This site on a PPOX class F420-dependent oxidoreductase from an Actinomycetota bacterium sets lysines and arginines among exposed hydrophobic side chains, many of them on helices. A binder, here a nanobody, has to cover the greasy patches while accommodating the positive charges beside them. All structures and effects below are computed, with nothing measured in a laboratory.

Target: MIIDDLAAGKYISLATFKKDGTRVATPVWVTREGDHLYVITEANSGKAKRLRNSPRAQVAACDMRGTVTGEVVDAEAVLLDAQGTKEVVARVDAKYGLMAKVFGLRGKIAGLMGKAPEQVGIRISLQPQ

Starting nanobody: QVQLVESGGGLVQAGGSLRLSCTASGYTSLIKIMAWYRQAPGKERELVAAILTNGGTDYADSVKGRFTISRDNTKNTVSLQMDSLKPEDTAVYYCNATIRNSEDGEFYDFWGQGTQVTVSS

Here is the predicted structure of the unmutated complex.
């Protein structure tokens, strides 16, 4: 199944769209629970902002540099509430171990601006072909 | 958009020292973090040390007190001084730069090709 291929590696390219249709894709660490994929981002990230406007997304398997290695699949991505985010953070920490340190470094950058950014979880549902 | 070139790896006896260097080129004014990661065979890539644009640093627990990250602000160069090296420090060391692109609001990571550090007993 296509979701098995997407969840098999460490990274997917998650594309989200600006209001003008511009596509922005970045590599993200992927986890799976059931029929959904789950990722974490900073709440003030561009992808979080774009997903507040539209749940339209595309995903593909990729390497750590973001080079797509598989089929691009249409998806719907929605931001999770605090409880859902906490569950995804725990799942990411269990799979990867070092996610908290990565977000900690980015939080230190935001601390130069006076406040560390919150994390937000994203649930990704693949659209039927 | 950002190119990173590492140097300074090699073979050293346990207890010895090495100094890694990484020079960034391209859109370097957007760099917010420079860091060193390492990956030993069969293991996950792990953060070793990081330095922020304001000079703040962070280290993995396993290297605290032995490794020192520093930045040359005039050359966009980050260095990792590795002292009291142990065989478990053997890995490929990767330079990493993180930028924030204000136009799309995303963090982007750039990686070097890596430099091998081998610590013999």
């Amino acid at each position: 199944m296509i979701i098995d291929d997407l969840a098999a590696g460490k990274y997917i390219s998650l594309a989200t769209f600006k209001k003008d249709g511009t596509r922005v894709a970045t590599p993200v660490w992927v986890t799976r629970e059931g029929d959904h994929l789950y990722v974490i981002t900073e709440a003030n990230s561009g992808k979080a902002k774009r997903l507040r406007n539209s749940p339209r997304a595309q995903v593909a398997a990729c390497d750590m540099r973001g080079t797509v290695t598989g089929e691009v699949v249409d998806a719907e991505a929605v931001l999770l509430d605090a409880q859902g985010t906490k569950e995804v953070v725990a799942r990411v920490d269990a799979k990867y171990g070092l996610m908290a340190k990565v977000f900690g470094l980015r939080g230190k950058i935001a601390g130069l601006m006076g406040k560390a950014p919150e994390q937000v979880g994203i649930r990704i549902s693949l659209q039927p072909q | 958009q950002v190119q990173l070139v590492e140097s300074g790896g090699g073979l050293v006896q346990a207890g010895g020292s090495l100094r890694l260097s990484c020079t960034a080129s391209g859109y370097t004014s957007l760099i917010k973090i420079m860091a060193w990661y390492r990956q030993a065979p069969g293991k996950e890539r792990e953060l070793v040390a990081a330095i922020l644009t304001n000079g703040g640093t962070d280290y993995a627990d396993s290297v605290k007190g032995r490794f020192t990250i520093s930045r040359d602000n005039t050359k966009n160069t980050v260095s990792l001084q590795m002292d009291s090296l142990k065989p478990e420090d053997t890995a490929v060391y990767y330079c990493n730069a993180t930028i924030r692109n204000s136009e799309d609001g995303e963090f982007y990571d750039f990686w070097g090709q890596g430099t091998q550090v081998t610590v013999s007993s």

Numbering runs sequentially along each chain and follows no antibody scheme. Mutations are always in the binder, and each mutant is compared with the parent sequence, the best design up to that point.

## Mutant 1

What does Y108F do in CDR3?

Prediction: It is computed to be strongly unfavorable, leaving no reliable binding pose. Binder Tyr108 rests against Thr26 on a target strand. Phenylalanine lacks only the hydroxyl, which has no identified hydrogen bond to the target, so the contacts do not explain the loss.

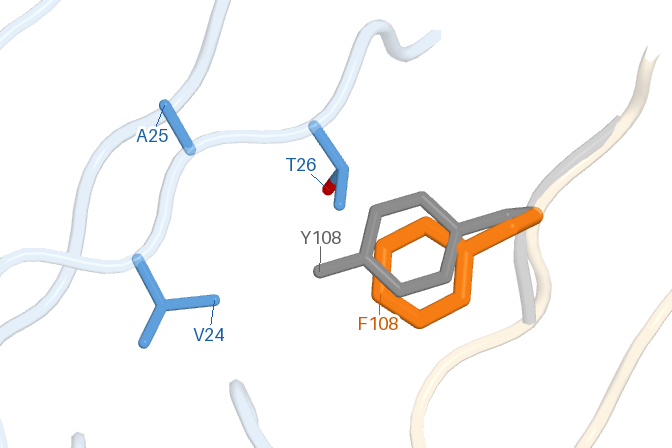
Y108F near target Val24, Ala25 and Thr26, with the old side chain gray, the new one orange and target residues blue. Throughout, dashed lines are the polar contacts of just the one model drawn; the text goes by what most predictions agree on, which may be fewer bonds.

## Mutant 2

How does D58Y+F107M+Y108R fare?

Prediction: A large predicted loss, with no dependable pose. CDR2 gives up the carboxylate of Asp58, which pairs with target Lys108. CDR3 gives up the rings of Phe107, against target Glu42 and Arg106, and Tyr108. Any of the three could be responsible.

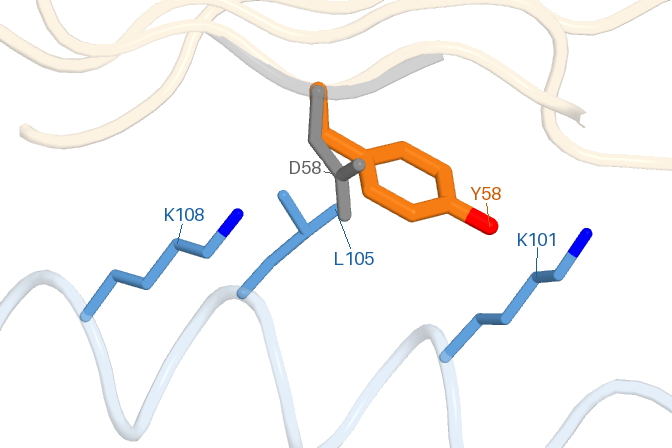
D58Y near target Lys101, Leu105 and Lys108.

## Mutant 3

What follows from E106S in CDR3?

Prediction: It is predicted to destabilize the complex greatly, and no clear pose remains. Binder Glu106 forms salt bridges with target Lys47 and Arg50, hydrogen-bonds to the Lys47 backbone and lies against Thr26 and Gly46. Serine probably lacks both the reach and the charge for this role.

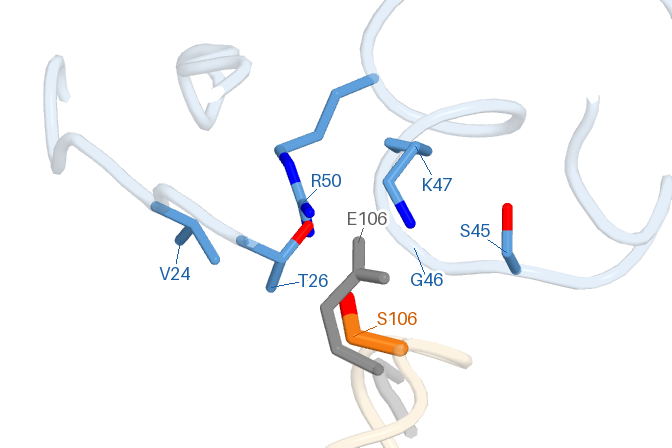
E106S near target Thr26, Lys47 and Arg50.

## Mutant 4

What is the effect of D104Q in CDR3?

Prediction: It is computed to be highly unfavorable, and the binder's placement becomes uncertain. Binder Asp104 touches target Val24 and hydrogen-bonds through its backbone to Arg50. Glutamine retains that backbone, so the cost may lie in the lost negative charge or an altered loop shape.

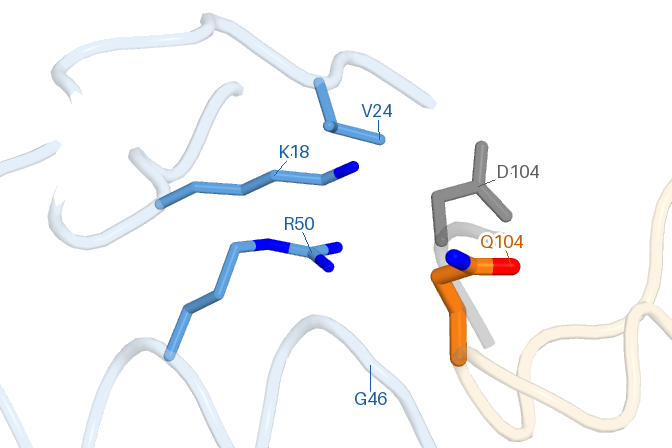
D104Q near target Lys18, Val24 and Arg50.

## Mutant 5

How does T57D+D104Y+F107E compare with the parent sequence?

Prediction: The predicted loss is large, with no trustworthy pose. Binder Thr57 in CDR2 has no lasting target contact, but Asp104 and Phe107 both do. A carboxylate at 107 might repel target Glu42, though this mutant cannot separate the causes.

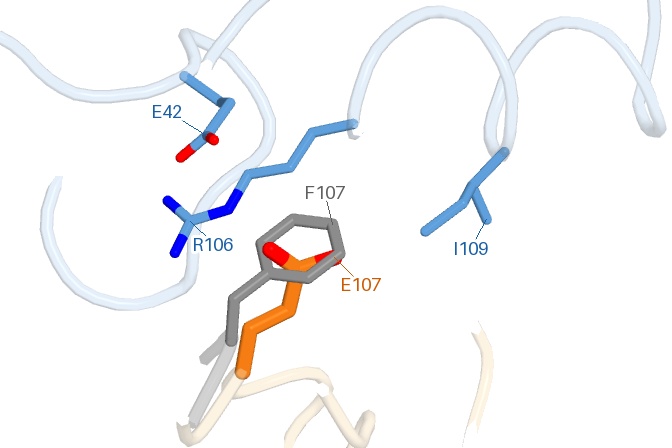
F107E near target Glu42, Arg106 and Ile109.

## Mutant 6

What does L52I do in CDR2?

Prediction: It is computed to be about neutral, so the parent sequence stays. Binder Leu52 contacts target Ile109, whereas isoleucine contacts Leu112 and Met113, and binder Phe107 loses touch with target Arg106. One hydrophobic contact apparently substitutes for another along this helix.

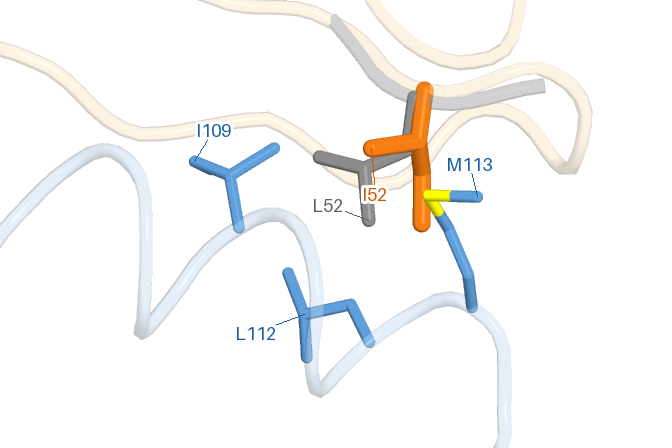
L52I near target Ile109, Leu112 and Met113.

## Mutant 7

What comes of L52R+T53I+R100Y, spanning CDR2 and CDR3?

Prediction: A large predicted gain makes this the new parent sequence. The binder shifts. Its Arg52 trades leucine's contact with target Ile109 for packing against Gly111 and Leu112 and a hydrogen bond to the Gly111 backbone. Binder Ile53 grazes target Leu112, where threonine had no steady partner. Binder Tyr100 loses arginine's hydrogen bond to the target Asn44 backbone and finds no stable replacement.

Elsewhere, binder Lys32 reaches target Leu112, and binder Ile33 and Tyr37 engage target Lys108. The binder's Ile33, Leu47 and Asp58 lose contact with the target's Ile109, Leu105 and Lys108, respectively. Removing a positive charge at 100 may suit this basic surface, but no single mutation can take the credit.

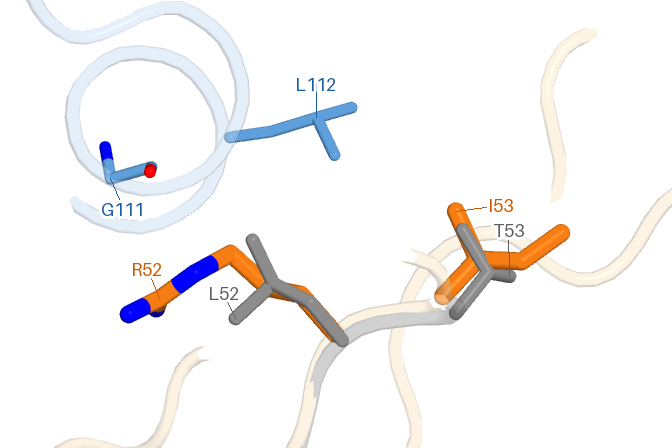
L52R and T53I near target Gly111 and Leu112.

## Mutant 8

How does I99L in CDR3 turn out?

Prediction: It is computed to be unfavorable. Neither side chain steadily touches the target, yet binder Leu47, Arg52 and Thr98 lose contact with target Phe103, Leu112 and Lys108, respectively. The effect is presumably indirect, perhaps through the way isoleucine's branching shapes the loop.

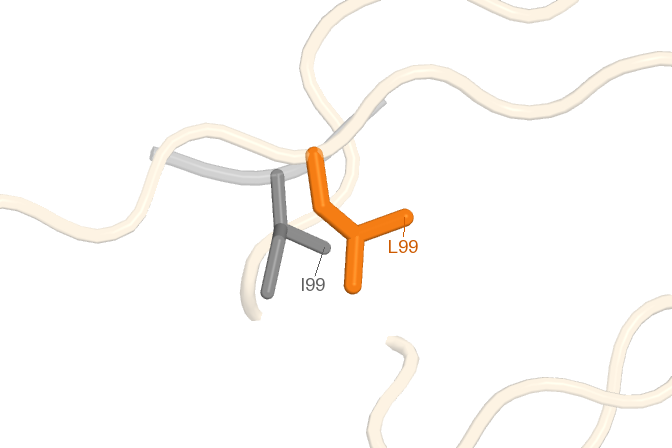
I99L, with no target residue close enough to be drawn.

## Mutant 9

What happens with G105L+Y108K+D109G in CDR3?

Prediction: It is predicted to destabilize the complex severely, and no reliable pose emerges. In the parent sequence, binder Gly105 shares a backbone hydrogen bond with target Gly46, and binder Asp109 pairs with target Lys108. Removing that acid while replacing Tyr108 with lysine makes the loop more positive, plausibly a poor match here.

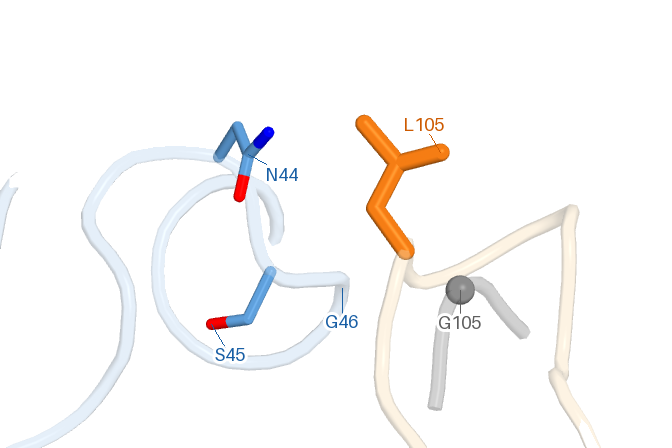
G105L near target Asn44, Ser45 and Gly46.

## Mutant 10

What does F107I+Y108L+D109I do?

Prediction: It brings a large predicted loss and an unresolved pose. Binder Phe107 lies against target Leu105 and Ile109 in this parent sequence. Three aliphatic side chains evidently do not stand in for two rings and a salt bridge, although their separate costs are unknown.

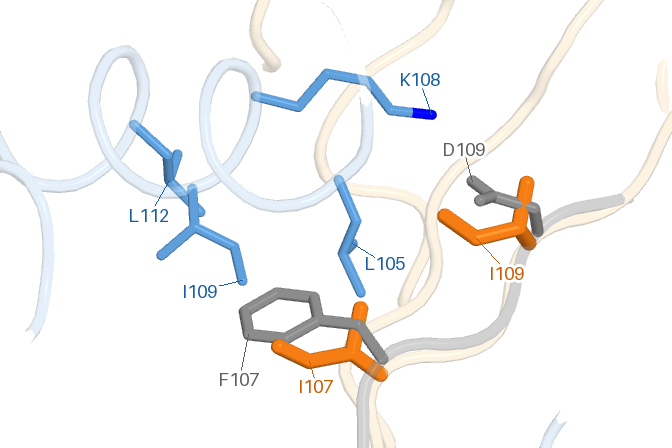
F107I and D109I near target Leu105, Lys108, Ile109 and Leu112.

## Mutant 11

How does T98Y+D104E+Y108G fare in CDR3?

Prediction: It is computed to be very unfavorable, with no settled pose. Binder Thr98, which hydrogen-bonds to target Lys108, becomes much bulkier, and the ring against target Thr26 disappears. D104E preserves the charge, but cannot be judged in this company.

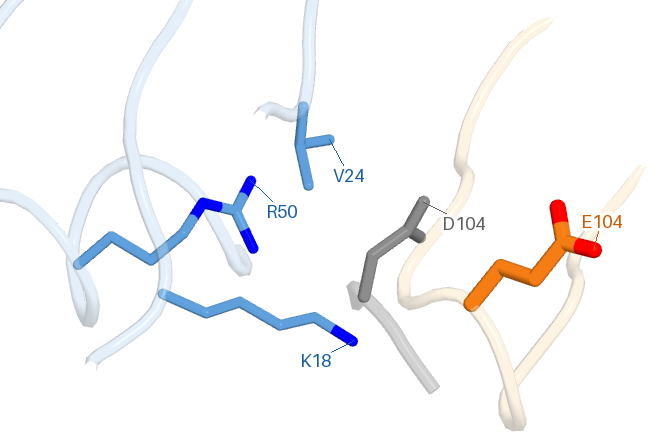
D104E near target Lys18, Val24 and Arg50.

## Mutant 12

What is the effect of G105E in CDR3?

Prediction: It is predicted to stabilize the complex and becomes the parent sequence. Binder Glu105 keeps glycine's backbone hydrogen bond to target Gly46, packs against Lys49, and adds salt bridges with Lys49 and Lys115. Binder Asp104 also gains a salt bridge with target Lys18. The added charge pairing probably outweighs two lost contacts, binder Asn96 with target Lys108 and binder Glu106 with target Gly46.

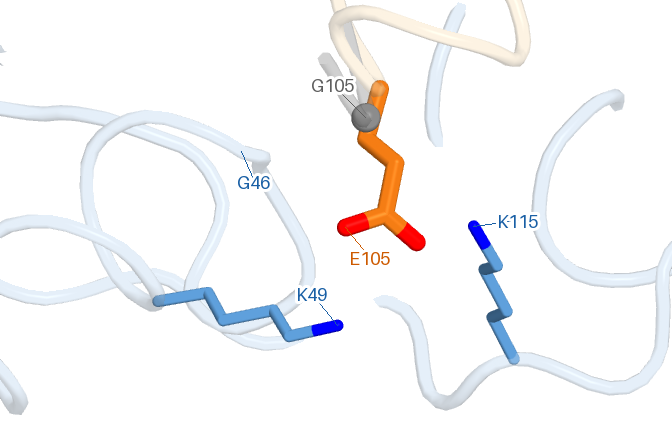
G105E near target Gly46, Lys49 and Lys115.

## Mutant 13

What follows from R52Q in CDR2?

Prediction: A predicted loss. In this parent sequence, binder Arg52 packs against target Lys108 and Ile109, despite sharing the lysine's charge. Glutamine removes that repulsion but only brushes target Leu112, suggesting that the packing is worth more than the repulsion costs.

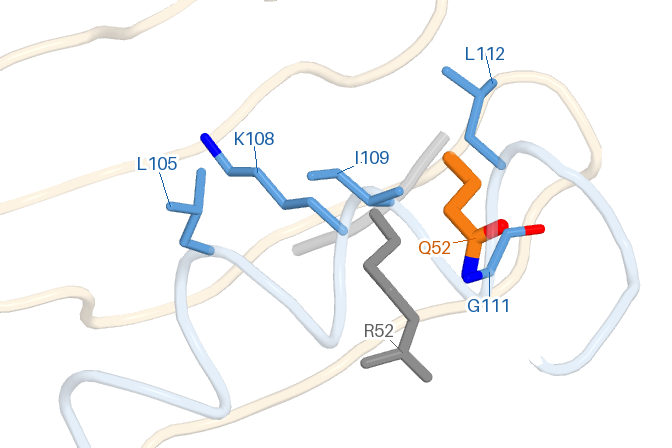
R52Q near target Lys108, Ile109 and Leu112.

## Mutant 14

How does I33L+R52T+D104Q turn out?

Prediction: It is computed to be strongly unfavorable. Binder Ile33 in CDR1 covers target Leu105 and Ile109, but neither Leu33 nor Thr52 holds a target contact. Binder Gln104 keeps the contacts with target Val24 and Arg50 but loses the Lys18 salt bridge, and binder Glu103 loses its backbone hydrogen bond to that lysine. Binder Glu106 regains target Gly46, apparently small compensation for losses in all three loops.

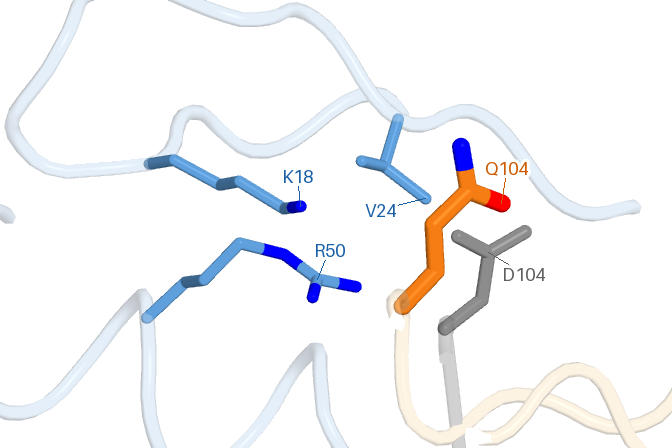
D104Q near target Lys18, Val24 and Arg50.

## Mutant 15

What does I33K do in CDR1?

Prediction: It is predicted to destabilize the complex greatly, leaving no credible pose. Lysine would put a charge against hydrophobic target Leu105 and Ile109, on an already basic helix. Both desolvation and repulsion may contribute.

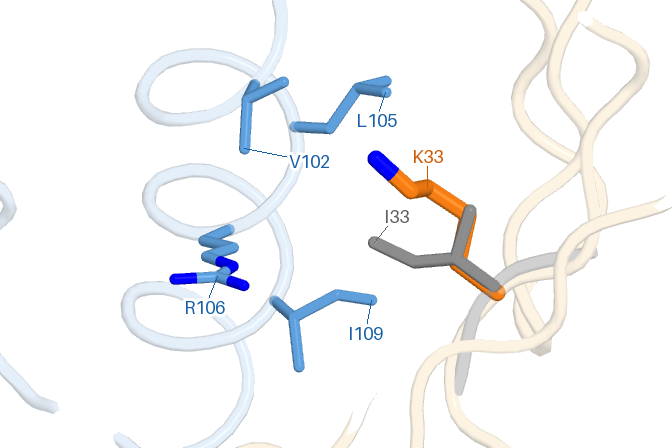
I33K near target Val102, Leu105, Arg106 and Ile109.

## Mutant 16

What comes of F107I on its own?

Prediction: A large predicted loss. Binder Phe107 sits against target Arg106 and Ile109, whereas isoleucine only skims Glu42, Arg106 and Met113. Binder Asp104 also loses its salt bridge with target Lys18, though binder Glu106 regains target Gly46. The broad ring seems to fill this space in a way that a smaller, branched side chain cannot.

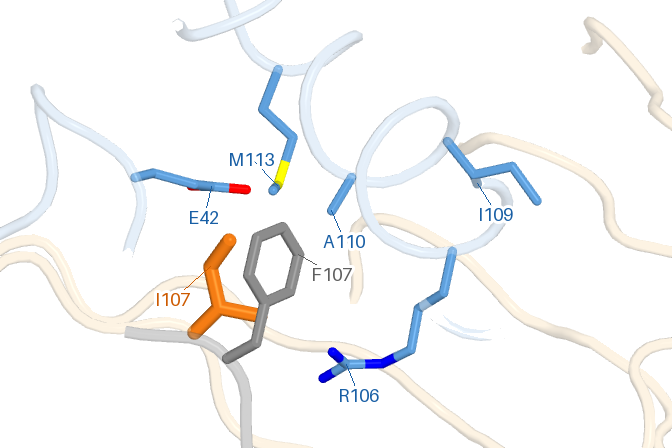
F107I near target Glu42, Arg106, Ile109 and Met113.

## Mutant 17

How does Y100D+E105D+E106D fare in CDR3?

Prediction: It is computed to be highly unfavorable, with no dependable pose. In this parent sequence, binder Tyr100 contacts target Met113 and hydrogen-bonds to Lys115. The mutant removes that ring and shortens both glutamates, which may then miss their basic partners. More negative charge is evidently not sufficient.

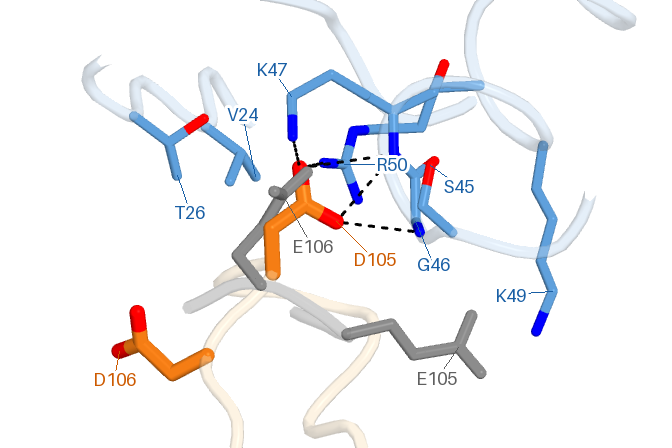
E105D and E106D near target Gly46, Lys47, Lys49 and Arg50.

## Mutant 18

What happens with R52Y+E106Q+Y108S?

Prediction: The predicted loss is large, and the pose is undetermined. Binder Gln106 has glutamate's length but cannot form salt bridges with target Lys47 and Arg50. The packing of binder Arg52 and Tyr108 is altered too, so the charge alone cannot be blamed.

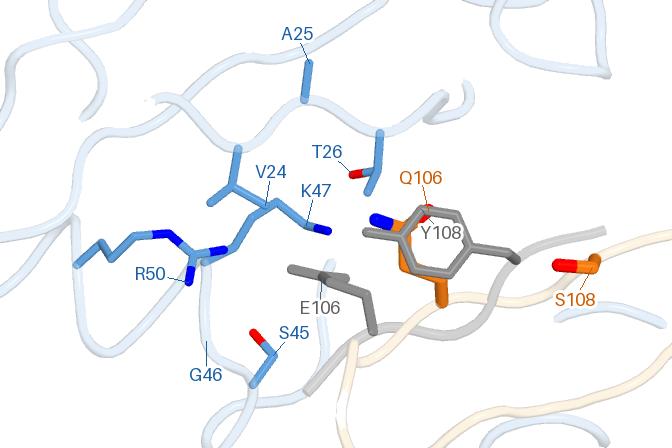
E106Q and Y108S near target Thr26, Lys47 and Arg50.

## The resulting design

The best design overall is mutant 12, carrying L52R+T53I+R100Y+G105E. It shows a large predicted gain over the start, and its interface is modelled with confidence.

Final nanobody: QVQLVESGGGLVQAGGSLRLSCTASGYTSLIKIMAWYRQAPGKERELVAAIRINGGTDYADSVKGRFTISRDNTKNTVSLQMDSLKPEDTAVYYCNATIYNSEDEEFYDFWGQGTQVTVSS

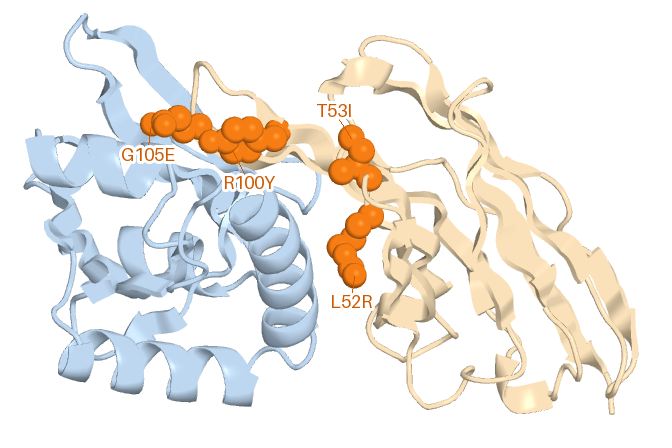
The whole final complex, with the target pale blue, the binder pale orange and the side chains that differ from the start as orange spheres.

The predictions favor an acidic CDR3 facing the target's basic cluster. Binder Asp104 pairs with target Lys18, binder Glu105 with target Lys49 and Lys115, and binder Glu106 with target Lys47 and Arg50. Binder Asp58 and Asp109 add salt bridges with target Lys108 and Arg106, respectively, though neither is tested alone.

They also favor close packing along the target helix bearing Leu105 and Ile109, with hydrophobic isoleucine at binder position 33, a phenylalanine ring at 107, and a side chain at 52 that reaches the helix, as arginine does. Binder Tyr108 is best kept against target Thr26, since every mutant that replaces it is computed to be far less favorable.

The changes to avoid, by these predictions, are removing the acids at binder positions 104 and 106, putting a positive charge at 33, and assuming that a similar side chain is safe. Y108F, F107I and even I99L, which has no steady target contact, each bring a predicted loss.